# Reshaping a nanobody against ribonuclease VapC

Let's begin with a methionine. It sits on a helix of our target, ribonuclease VapC, in a patch where oily side chains lie between charged and polar ones. What should a nanobody offer such a surface?

Here is the target: MILADTSIWIDHFRVTNLAVVRAIRERTLVIHPYVIGELALGSLKSRDQTIARLSRFHHLPKVPHDDILKMIETLSLYGRGLGYVDVHLLASCIATANCKLLTRDRRLRETAEQLGIAV

And here is the starting nanobody: QVQLQESGGGLVQAGGSLRLSCAASGRTFSTYFMGWFRQAPGKEREFVATINWNGGFTYYTDSVKGRFTISRDNAKNTVYLQMNSLKPDDTAVYYCAAMAKLSFPFTTPEEYDYWGQGTQVTVSS

Modelled complex:
Amino acid sequence: MILADTSIWIDHFRVTNLAVVRAIRERTLVIHPYVIGELALGSLKSRDQTIARLSRFHHLPKVPHDDILKMIETLSLYGRGLGYVDVHLLASCIATANCKLLTRDRRLRETAEQLGIAV
Amino acid sequence: QVQLQESGGGLVQAGGSLRLSCAASGRTFSTYFMGWFRQAPGKEREFVATINWNGGFTYYTDSVKGRFTISRDNAKNTVYLQMNSLKPDDTAVYYCAAMAKLSFPFTTPEEYDYWGQGTQVTVSS
Repeated sequence: MILADTSIWIDHFRVTNLAVVRAIRERTLVIHPYVIGELALGSLKSRDQTIARLSRFHHLPKVPHDDILKMIETLSLYGRGLGYVDVHLLASCIATANCKLLTRDRRLRETAEQLGIAV
Repeated sequence: QVQLQESGGGLVQAGGSLRLSCAASGRTFSTYFMGWFRQAPGKEREFVATINWNGGFTYYTDSVKGRFTISRDNAKNTVYLQMNSLKPDDTAVYYCAAMAKLSFPFTTPEEYDYWGQGTQVTVSS
């Protein structure tokens, strides 16, 4: 399964992303509820249709906030320029069998590579 | 509902290598988050390494990073710990553990549901 972060979706909305298209065709693309939330804060073209389409992908489960705090300490994720939503994406990928994170954010990609969950 | 059996422990000189194996019995081995822990005499059981369901995520305690490698073979229902550049401080009973549902922190023994009996590793100076 491939989880695309907010940066990938923003780029895909502007210029078709071939990795996203391939993952959709292969039925391996999954979405995180917080990625939908971040995209919903933006200026979406055909807003109702876009949110409806995103909501139809398989959703990864959210990791509870207290477990996110424990993960930050356990994996020393602080001080790396990661956002709170970024850590949620990492956590949900680790908790899900055969899940890799696809991102254009350099800091998040480097962390995902170190954790063995980068595309 | 998984049973774990470690093997491959023994006596080795400092700088040497050992490979531990953990054989699992159970239909759902490929769904377990697996770990290695160790306990030296008079000390608490401490985290060594962990691996997720398919081997895509591994994590090591700092003192073994770069020397130890955790791996798994789901076709054989087995987890391995390759231990290189062994030091006397690595002397301990090594335990294999399994977690059916990921819980944090995965570095504490209380989060693991199933345990093996342990295998002794002794590193002489």

Numbering runs sequentially along each chain, with no antibody scheme. Nothing comes from the bench: structures and outcomes alike are computed predictions.

Our methionine is the target's Met71, on a helix with Asp67, Lys70, Thr74 and Leu75. Elsewhere in the patch, Ile94 and Ala95 lead into a loop through Asn98, and Leu115 lies nearby. The binder approaches mainly with its CDR2 and CDR3 loops. At each step, a script mutates the best design so far.

## Trp53His

The predicted effect of Trp53His on binding, judged against the starting design, is neutral. The binder's Trp53, in CDR2, lies across the target's Ala95, Thr96 and Ala97, while the smaller histidine reaches only Ala97. Apparently the large ring's extra coverage is dispensable. We stay with the starting design.

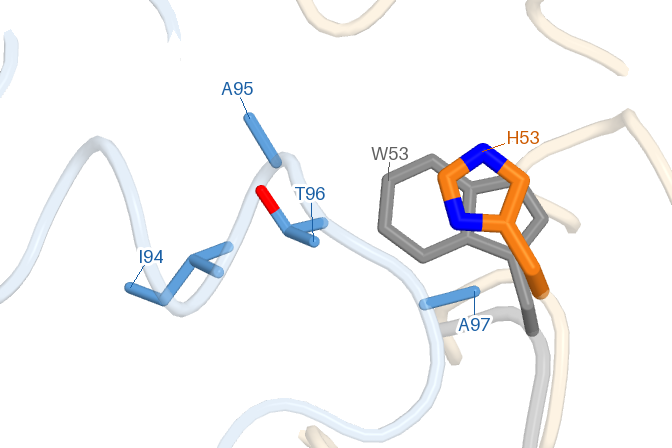
Trp53His beside the target's Ile94, Ala95, Thr96 and Ala97, with the old side chain gray, the new one orange and target residues blue. In every panel, a dashed line is a polar contact in that particular model; a bond that most other predictions lack is treated as absent in the text.

## Phe104Arg

With Phe104Arg, much of the predicted affinity is lost. The binder's Phe104, in CDR3, rests against the target's Asp67 and Met71. You might expect arginine to pair with that aspartate, yet the variant cannot be placed reliably on the target. I infer that a nonpolar ring suits the methionine better than a flexible, charged chain does.

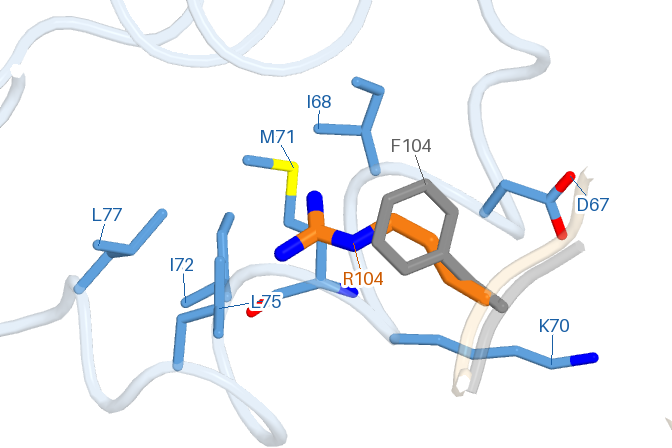
Phe104Arg, overlaid on the earlier design's pose, near the target's Asp67, Lys70, Met71 and Leu75.

## Gly56Ser/Phe106Leu/Thr107Ala

In models of the complex, Gly56Ser/Phe106Leu/Thr107Ala binds far less favorably than the best design so far. The binder's Gly56, in CDR2, skims the target's Lys100 and Leu115 through Ile117. In CDR3, Phe106 covers the target's Thr74 and Leu75, and Thr107 brushes Thr74. No dependable arrangement emerges afterward. Crowding at the glycine and loss of the ring are both plausible causes.

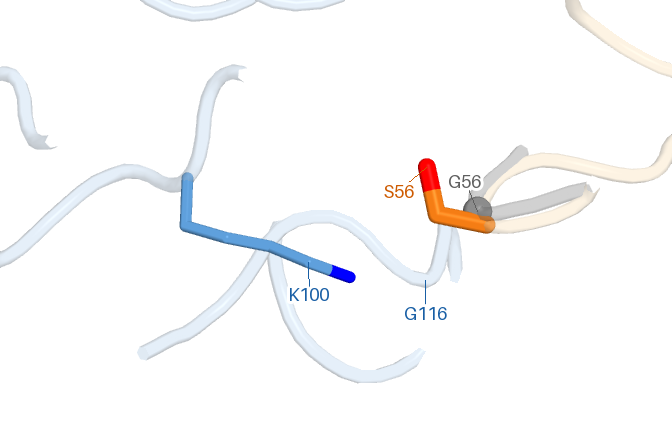
Gly56Ser, overlaid on the earlier design's pose, beside the target's Lys100 and Gly116.

## Gly56Asn/Thr107Ile

The modeled complex suggests that Gly56Asn/Thr107Ile loosens binding. Both binder positions start out only grazing the target, and the variant's placement is uncertain. Phe106 is intact this time, so lightly touching positions seem to matter too. Glycine may allow a close approach or an unusual backbone turn, though isoleucine could also be responsible.

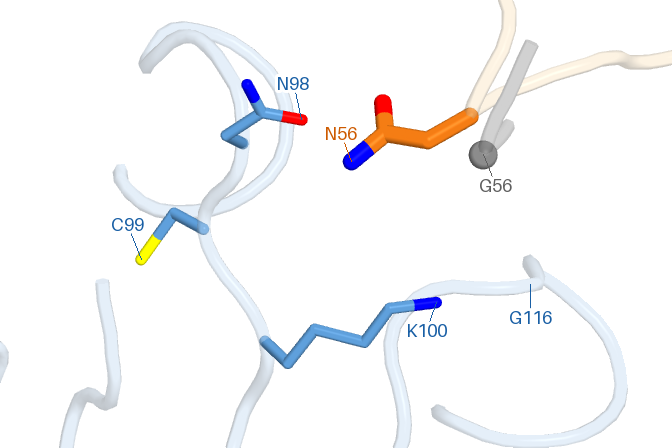
Gly56Asn near the target's Asn98, Cys99, Lys100 and Gly116.

## Gly56Asn/Thr58Arg/Lys101Pro

In the Gly56Asn/Thr58Arg/Lys101Pro variant, the binder's predicted hold is much weaker. Its Thr58 originally brushes the target's Leu115, and its Lys101, in CDR3, has no lasting contact. The new complex is too uncertain to read. Besides losing the glycine, we bring a charge near a leucine and constrain a loop with proline, and any of these could hurt.

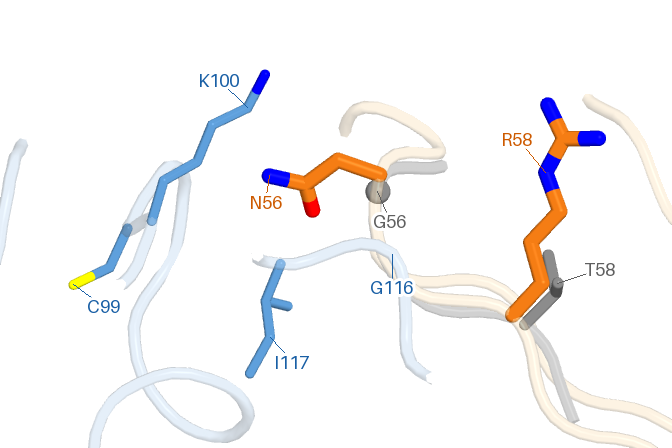
Gly56Asn and Thr58Arg near the target's Cys99, Lys100, Gly116 and Ile117.

## Thr58Leu/Leu102Ile/Phe104Trp

Thr58Leu/Leu102Ile/Phe104Trp has a neutral effect on computed binding. The binder's Leu58 skims the target's Leu115, as threonine did. In CDR3, Leu102 lies against the target's Ile94 and Ala95, whereas isoleucine keeps only Ala95. Trp104 retains the target's Asp67 and Met71 and extends to Leu75 and Ile94. So there seems to be room for a larger ring, although gains and losses may cancel. We keep the starting design.

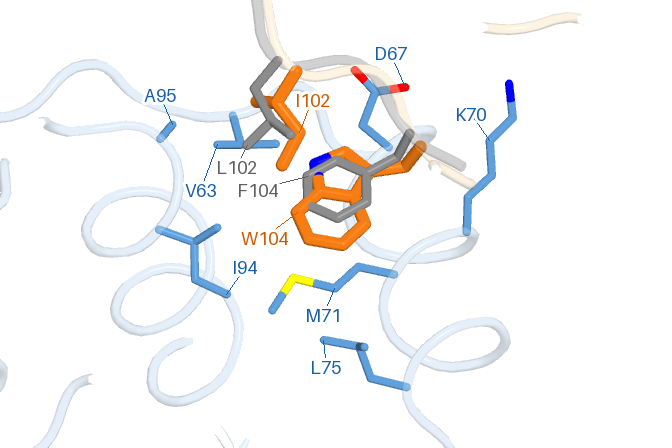
Phe104Trp and Leu102Ile among the target's Asp67, Met71, Leu75, Ile94 and Ala95.

## Phe33Gln/Tyr59Leu

As a result of Phe33Gln/Tyr59Leu, predicted affinity falls sharply. The binder's Phe33, in CDR1, lightly touches the target's Ile94. Its Tyr59, in CDR2, does double duty, hydrogen bonding to the backbone of the target's Thr74 and leaning on Leu75. The variant finds no convincing fit. Leucine's side chain cannot make that bond, and glutamine is a polar neighbor for isoleucine, so either may contribute.

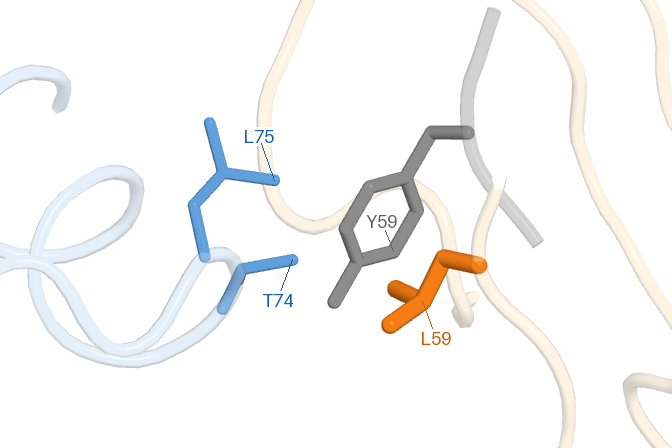
Tyr59Leu beside the target's Thr74 and Leu75.

## Tyr59Trp/Phe104Ile

When modeled with the target, Tyr59Trp/Phe104Ile binds less favorably than the best design so far. Its position is doubtful, so we can only reason from what is removed: the binder's tyrosine hydroxyl near the target's Thr74, and its flat ring against Met71. Both replacements are hydrophobic, which suggests that oiliness alone is insufficient for at least one of these positions.

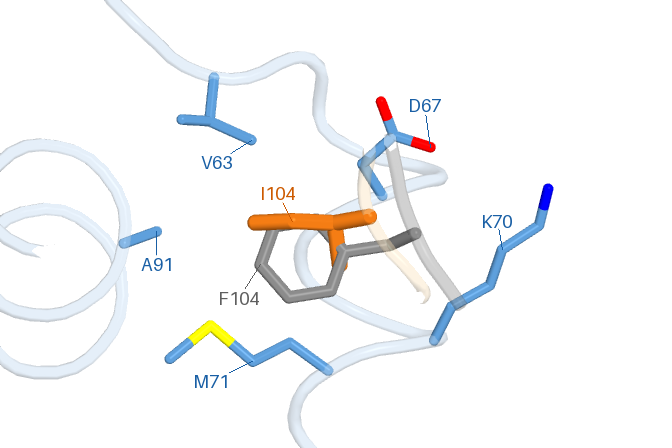
Phe104Ile near the target's Val63, Asp67, Lys70, Met71 and Ala91.

## Leu102Gly

The prediction for Leu102Gly is looser binding. This single mutation removes the binder side chain that covers the target's Ile94 and Ala95, and no clear binding geometry remains. Since isoleucine was tolerated here in combination, the likely need is nonpolar bulk. Glycine may also make CDR3 too flexible.

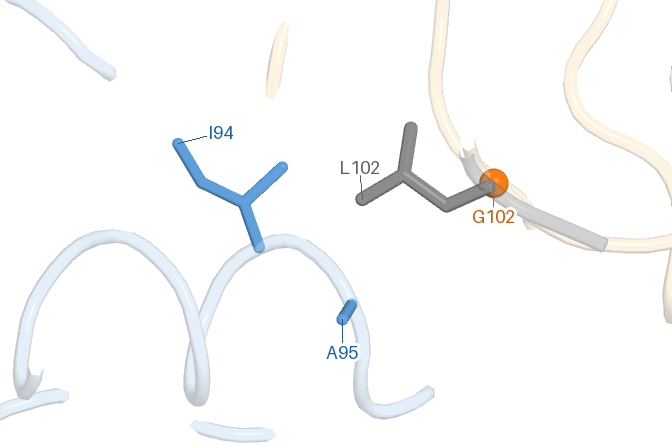
Leu102Gly, overlaid on the earlier design's pose, beside the target's Ile94 and Ala95.

## Asn54Lys/Phe57Ser

With Asn54Lys/Phe57Ser, the binder's grip is predicted to be far weaker. In CDR2, Asn54 hydrogen bonds to the target's Asn98, and Phe57 sits against the target's Ile94 and Leu115. The variant has no trustworthy placement. Serine would leave those oily residues uncovered, and lysine may be too long for the polar contact, but we cannot separate the two.

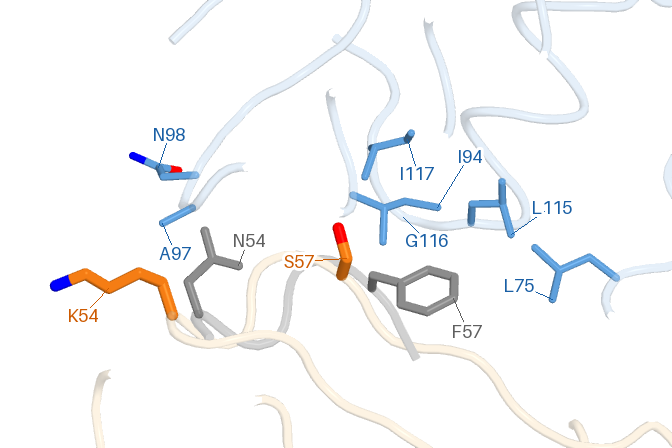
Phe57Ser and Asn54Lys near the target's Leu75, Ile94, Asn98 and Leu115.

## Phe33Lys/Pro105Trp/Phe106Leu

The computed effect of Phe33Lys/Pro105Trp/Phe106Leu is a large reduction in binding. The binder's Pro105 originally rests on the target's Lys70, next to Phe106 on Thr74 and Leu75. How the variant sits is unresolved. Exchanging proline and phenylalanine could reshape CDR3, while Lys33 would put a charge near the target's Ile94.

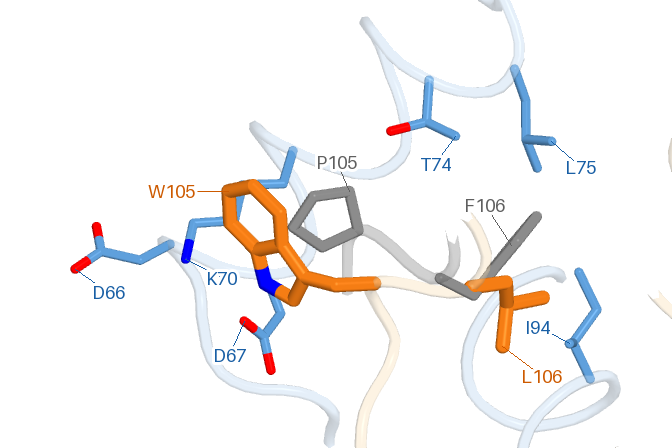
Pro105Trp and Phe106Leu, overlaid on the earlier design's pose, near the target's Asp67, Lys70, Thr74 and Leu75.

## Gly56Asn/Lys101Tyr/Thr107Val

Gly56Asn/Lys101Tyr/Thr107Val costs a great deal of predicted affinity. These binder positions start with faint contact or none that persists, and the variant settles nowhere with confidence. Every variant replacing Gly56 has now fared worse. That makes the glycine's loss a suspect, although it always comes with other mutations.

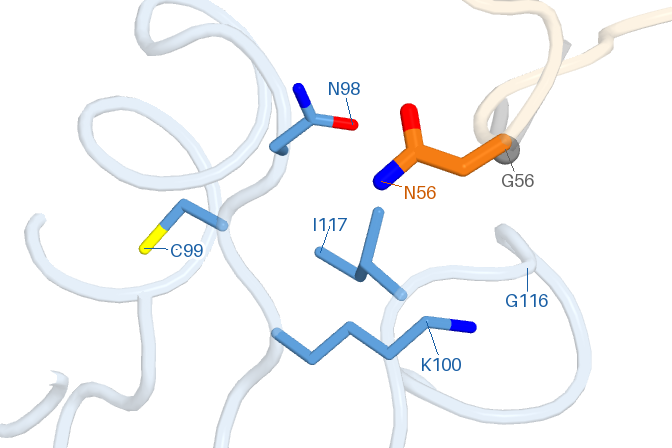
Gly56Asn beside the target's Asn98, Lys100, Gly116 and Ile117.

## Phe106Tyr

In the calculations, Phe106Tyr binds less favorably than the best design so far. We add just a hydroxyl to the binder ring lying on the target's Thr74 and Leu75, and the docking becomes uncertain. Perhaps the hydroxyl lacks room or a hydrogen bonding partner. With the leucine variants, this hints at a preference for phenylalanine itself.

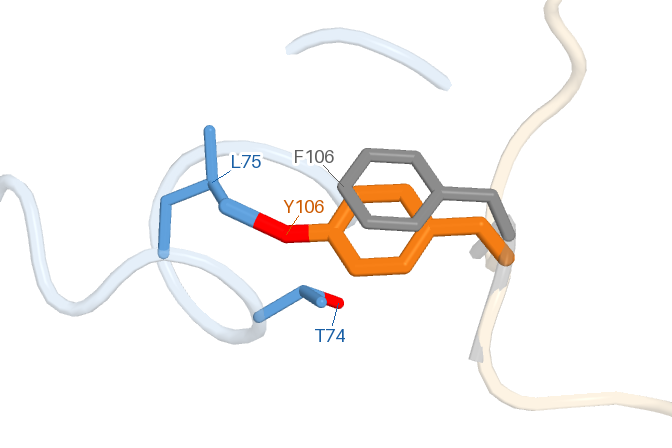
Phe106Tyr beside the target's Thr74 and Leu75.

## Trp53His/Asn54Asp/Thr108Lys

The modeled complex suggests that Trp53His/Asn54Asp/Thr108Lys tightens binding. The binder's His53 touches the target's Ala95 and Ala97, giving up tryptophan's contact with Thr96. Asp54 hydrogen bonds to the backbone of the target's Asn98, a natural role for a short acceptor. Position 108, in CDR3, stays without a persistent contact.

Elsewhere, the binder's Asn52 gains a hydrogen bond to the backbone of the target's Ile94, and Phe104 reaches the target's Lys70. CDR2 may be seating better. Histidine alone was neutral, so the gain presumably needs at least one of its companions. We carry all three forward.

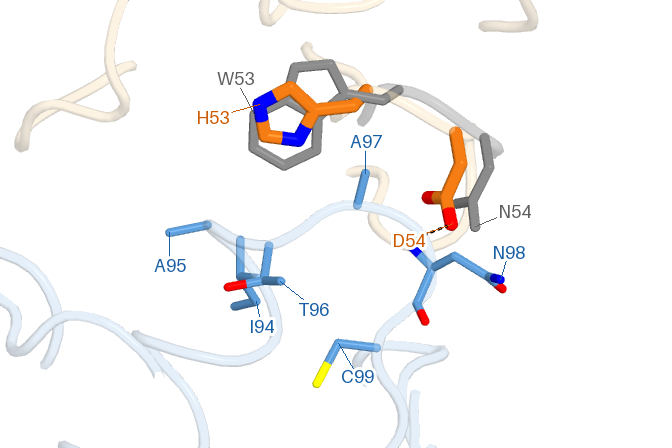
Trp53His and Asn54Asp along the target's Ile94 through Cys99.

## Glu111Leu

In the Glu111Leu variant, the binder's predicted hold is stronger than in the design we just adopted. Neither side chain at this CDR3 position keeps in contact with the target, although the binder's Pro105 regains its original contact with the target's Lys70. Removing the charge might alter how the loop settles, but the contacts don't really explain the gain. Leu111 joins the best design so far.

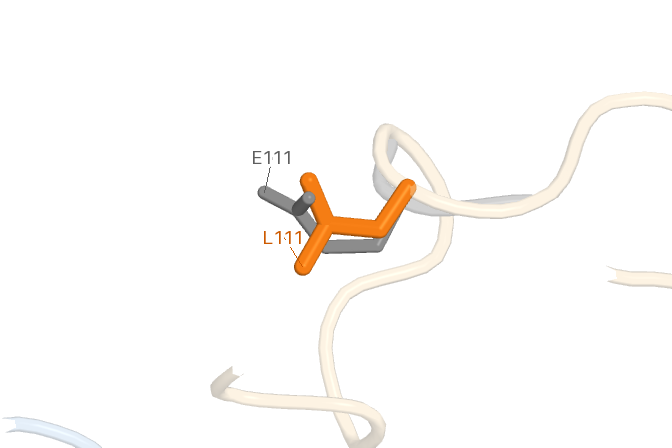
Glu111Leu, with no target residue close enough to be drawn.

## Thr107Ser/Tyr112Trp

Judged against the best design so far, Thr107Ser/Tyr112Trp improves predicted binding. The binder's position 107 gives up its faint touch on the target's Thr74, and position 112 has no regular contact before or after.

Their CDR3 neighbors shift, however. Phe104 gains the target's Thr74 and Leu75, while Pro105 lets go of Lys70 and Phe106 of Leu75. I read this as the loop resettling around Phe104, without knowing which mutation drives it. Both are carried forward.

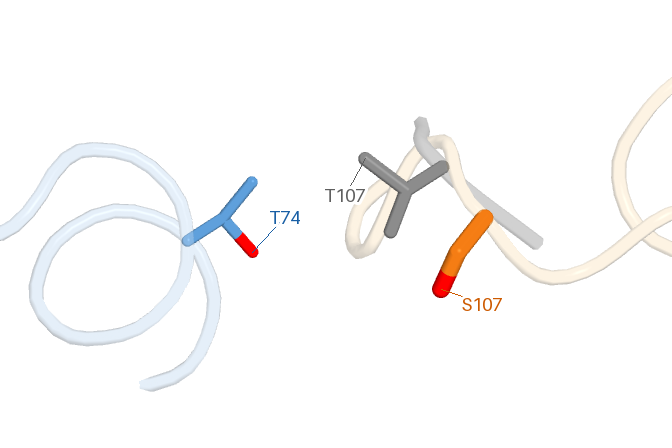
Thr107Ser beside the target's Thr74.

## Tyr59Val/Phe104Tyr

As a result of Tyr59Val/Phe104Tyr, predicted affinity is lost relative to the best design so far. The binder's Tyr104 keeps phenylalanine's contacts with the target's Lys70, Met71, Thr74 and Leu75. Val59, however, loses the hydrogen bond to Thr74 and only grazes Leu75.

The binder's Phe33 and His53 also come off the target's Ala95, and Asn52 loses its bond to the target's Ile94. This points toward position 59, though the hydroxyl at 104 may share responsibility. We keep neither mutation.

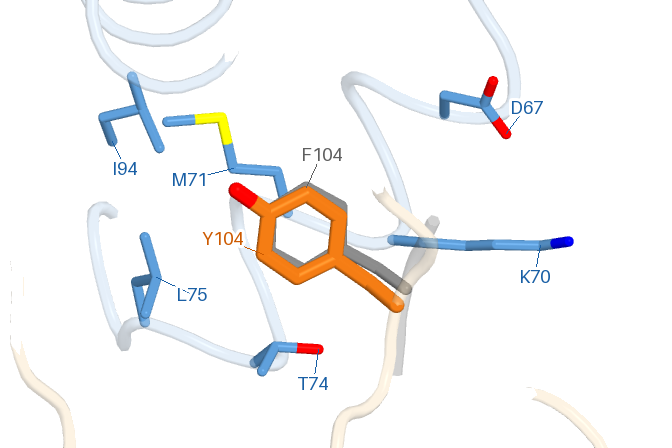
Phe104Tyr among the target's Asp67, Lys70, Met71, Thr74, Leu75 and Ile94.

## What this target wants

The best design overall carries Trp53His/Asn54Asp/Thr107Ser/Thr108Lys/Glu111Leu/Tyr112Trp. It is predicted to bind far better than the start, with a confidently modeled interface.

Here is its sequence: QVQLQESGGGLVQAGGSLRLSCAASGRTFSTYFMGWFRQAPGKEREFVATINHDGGFTYYTDSVKGRFTISRDNAKNTVYLQMNSLKPDDTAVYYCAAMAKLSFPFSKPELWDYWGQGTQVTVSS

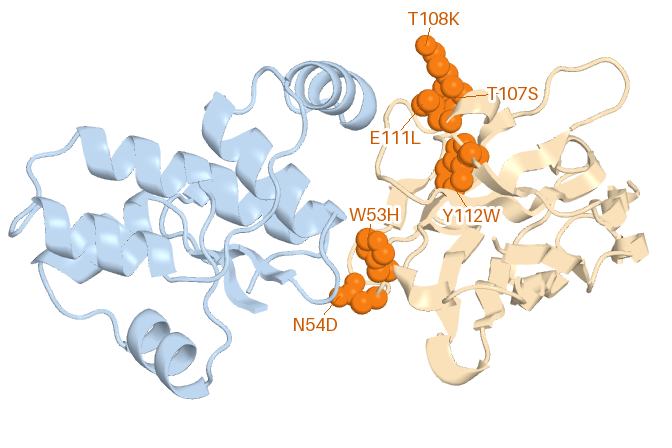
The whole final complex, with the target pale blue, the binder pale orange and side chains that differ from the start as orange spheres.

So, back to our methionine. The predictions favor an aromatic ring at binder position 104, covering the target's Met71 and its helical neighbors. Phenylalanine serves, and tryptophan is tolerated in combination. Beside it, they favor Phe106 on the target's Thr74, and Tyr59 bonding to that residue's backbone while touching Leu75.

Around the target's Ile94, they favor nonpolar cover: the binder's Phe33 and Leu102 also reach Ala95, and its Phe57 reaches Leu75 and Leu115. Along the polar edge, the preferred design uses short acceptors and donors, with Asn52 and Asp54 bonding to the target backbone at Ile94 and Asn98, and His53 against Ala95 and Ala97. CDR3 positions away from the contact surface are worth exploring too, as Leu111 shows.

The single mutations argue against arginine at binder position 104, glycine at 102 and tyrosine at 106. More tentatively, because the evidence comes from combinations, the predictions favor leaving the binder's Phe33, Gly56, Phe57 and Tyr59 alone.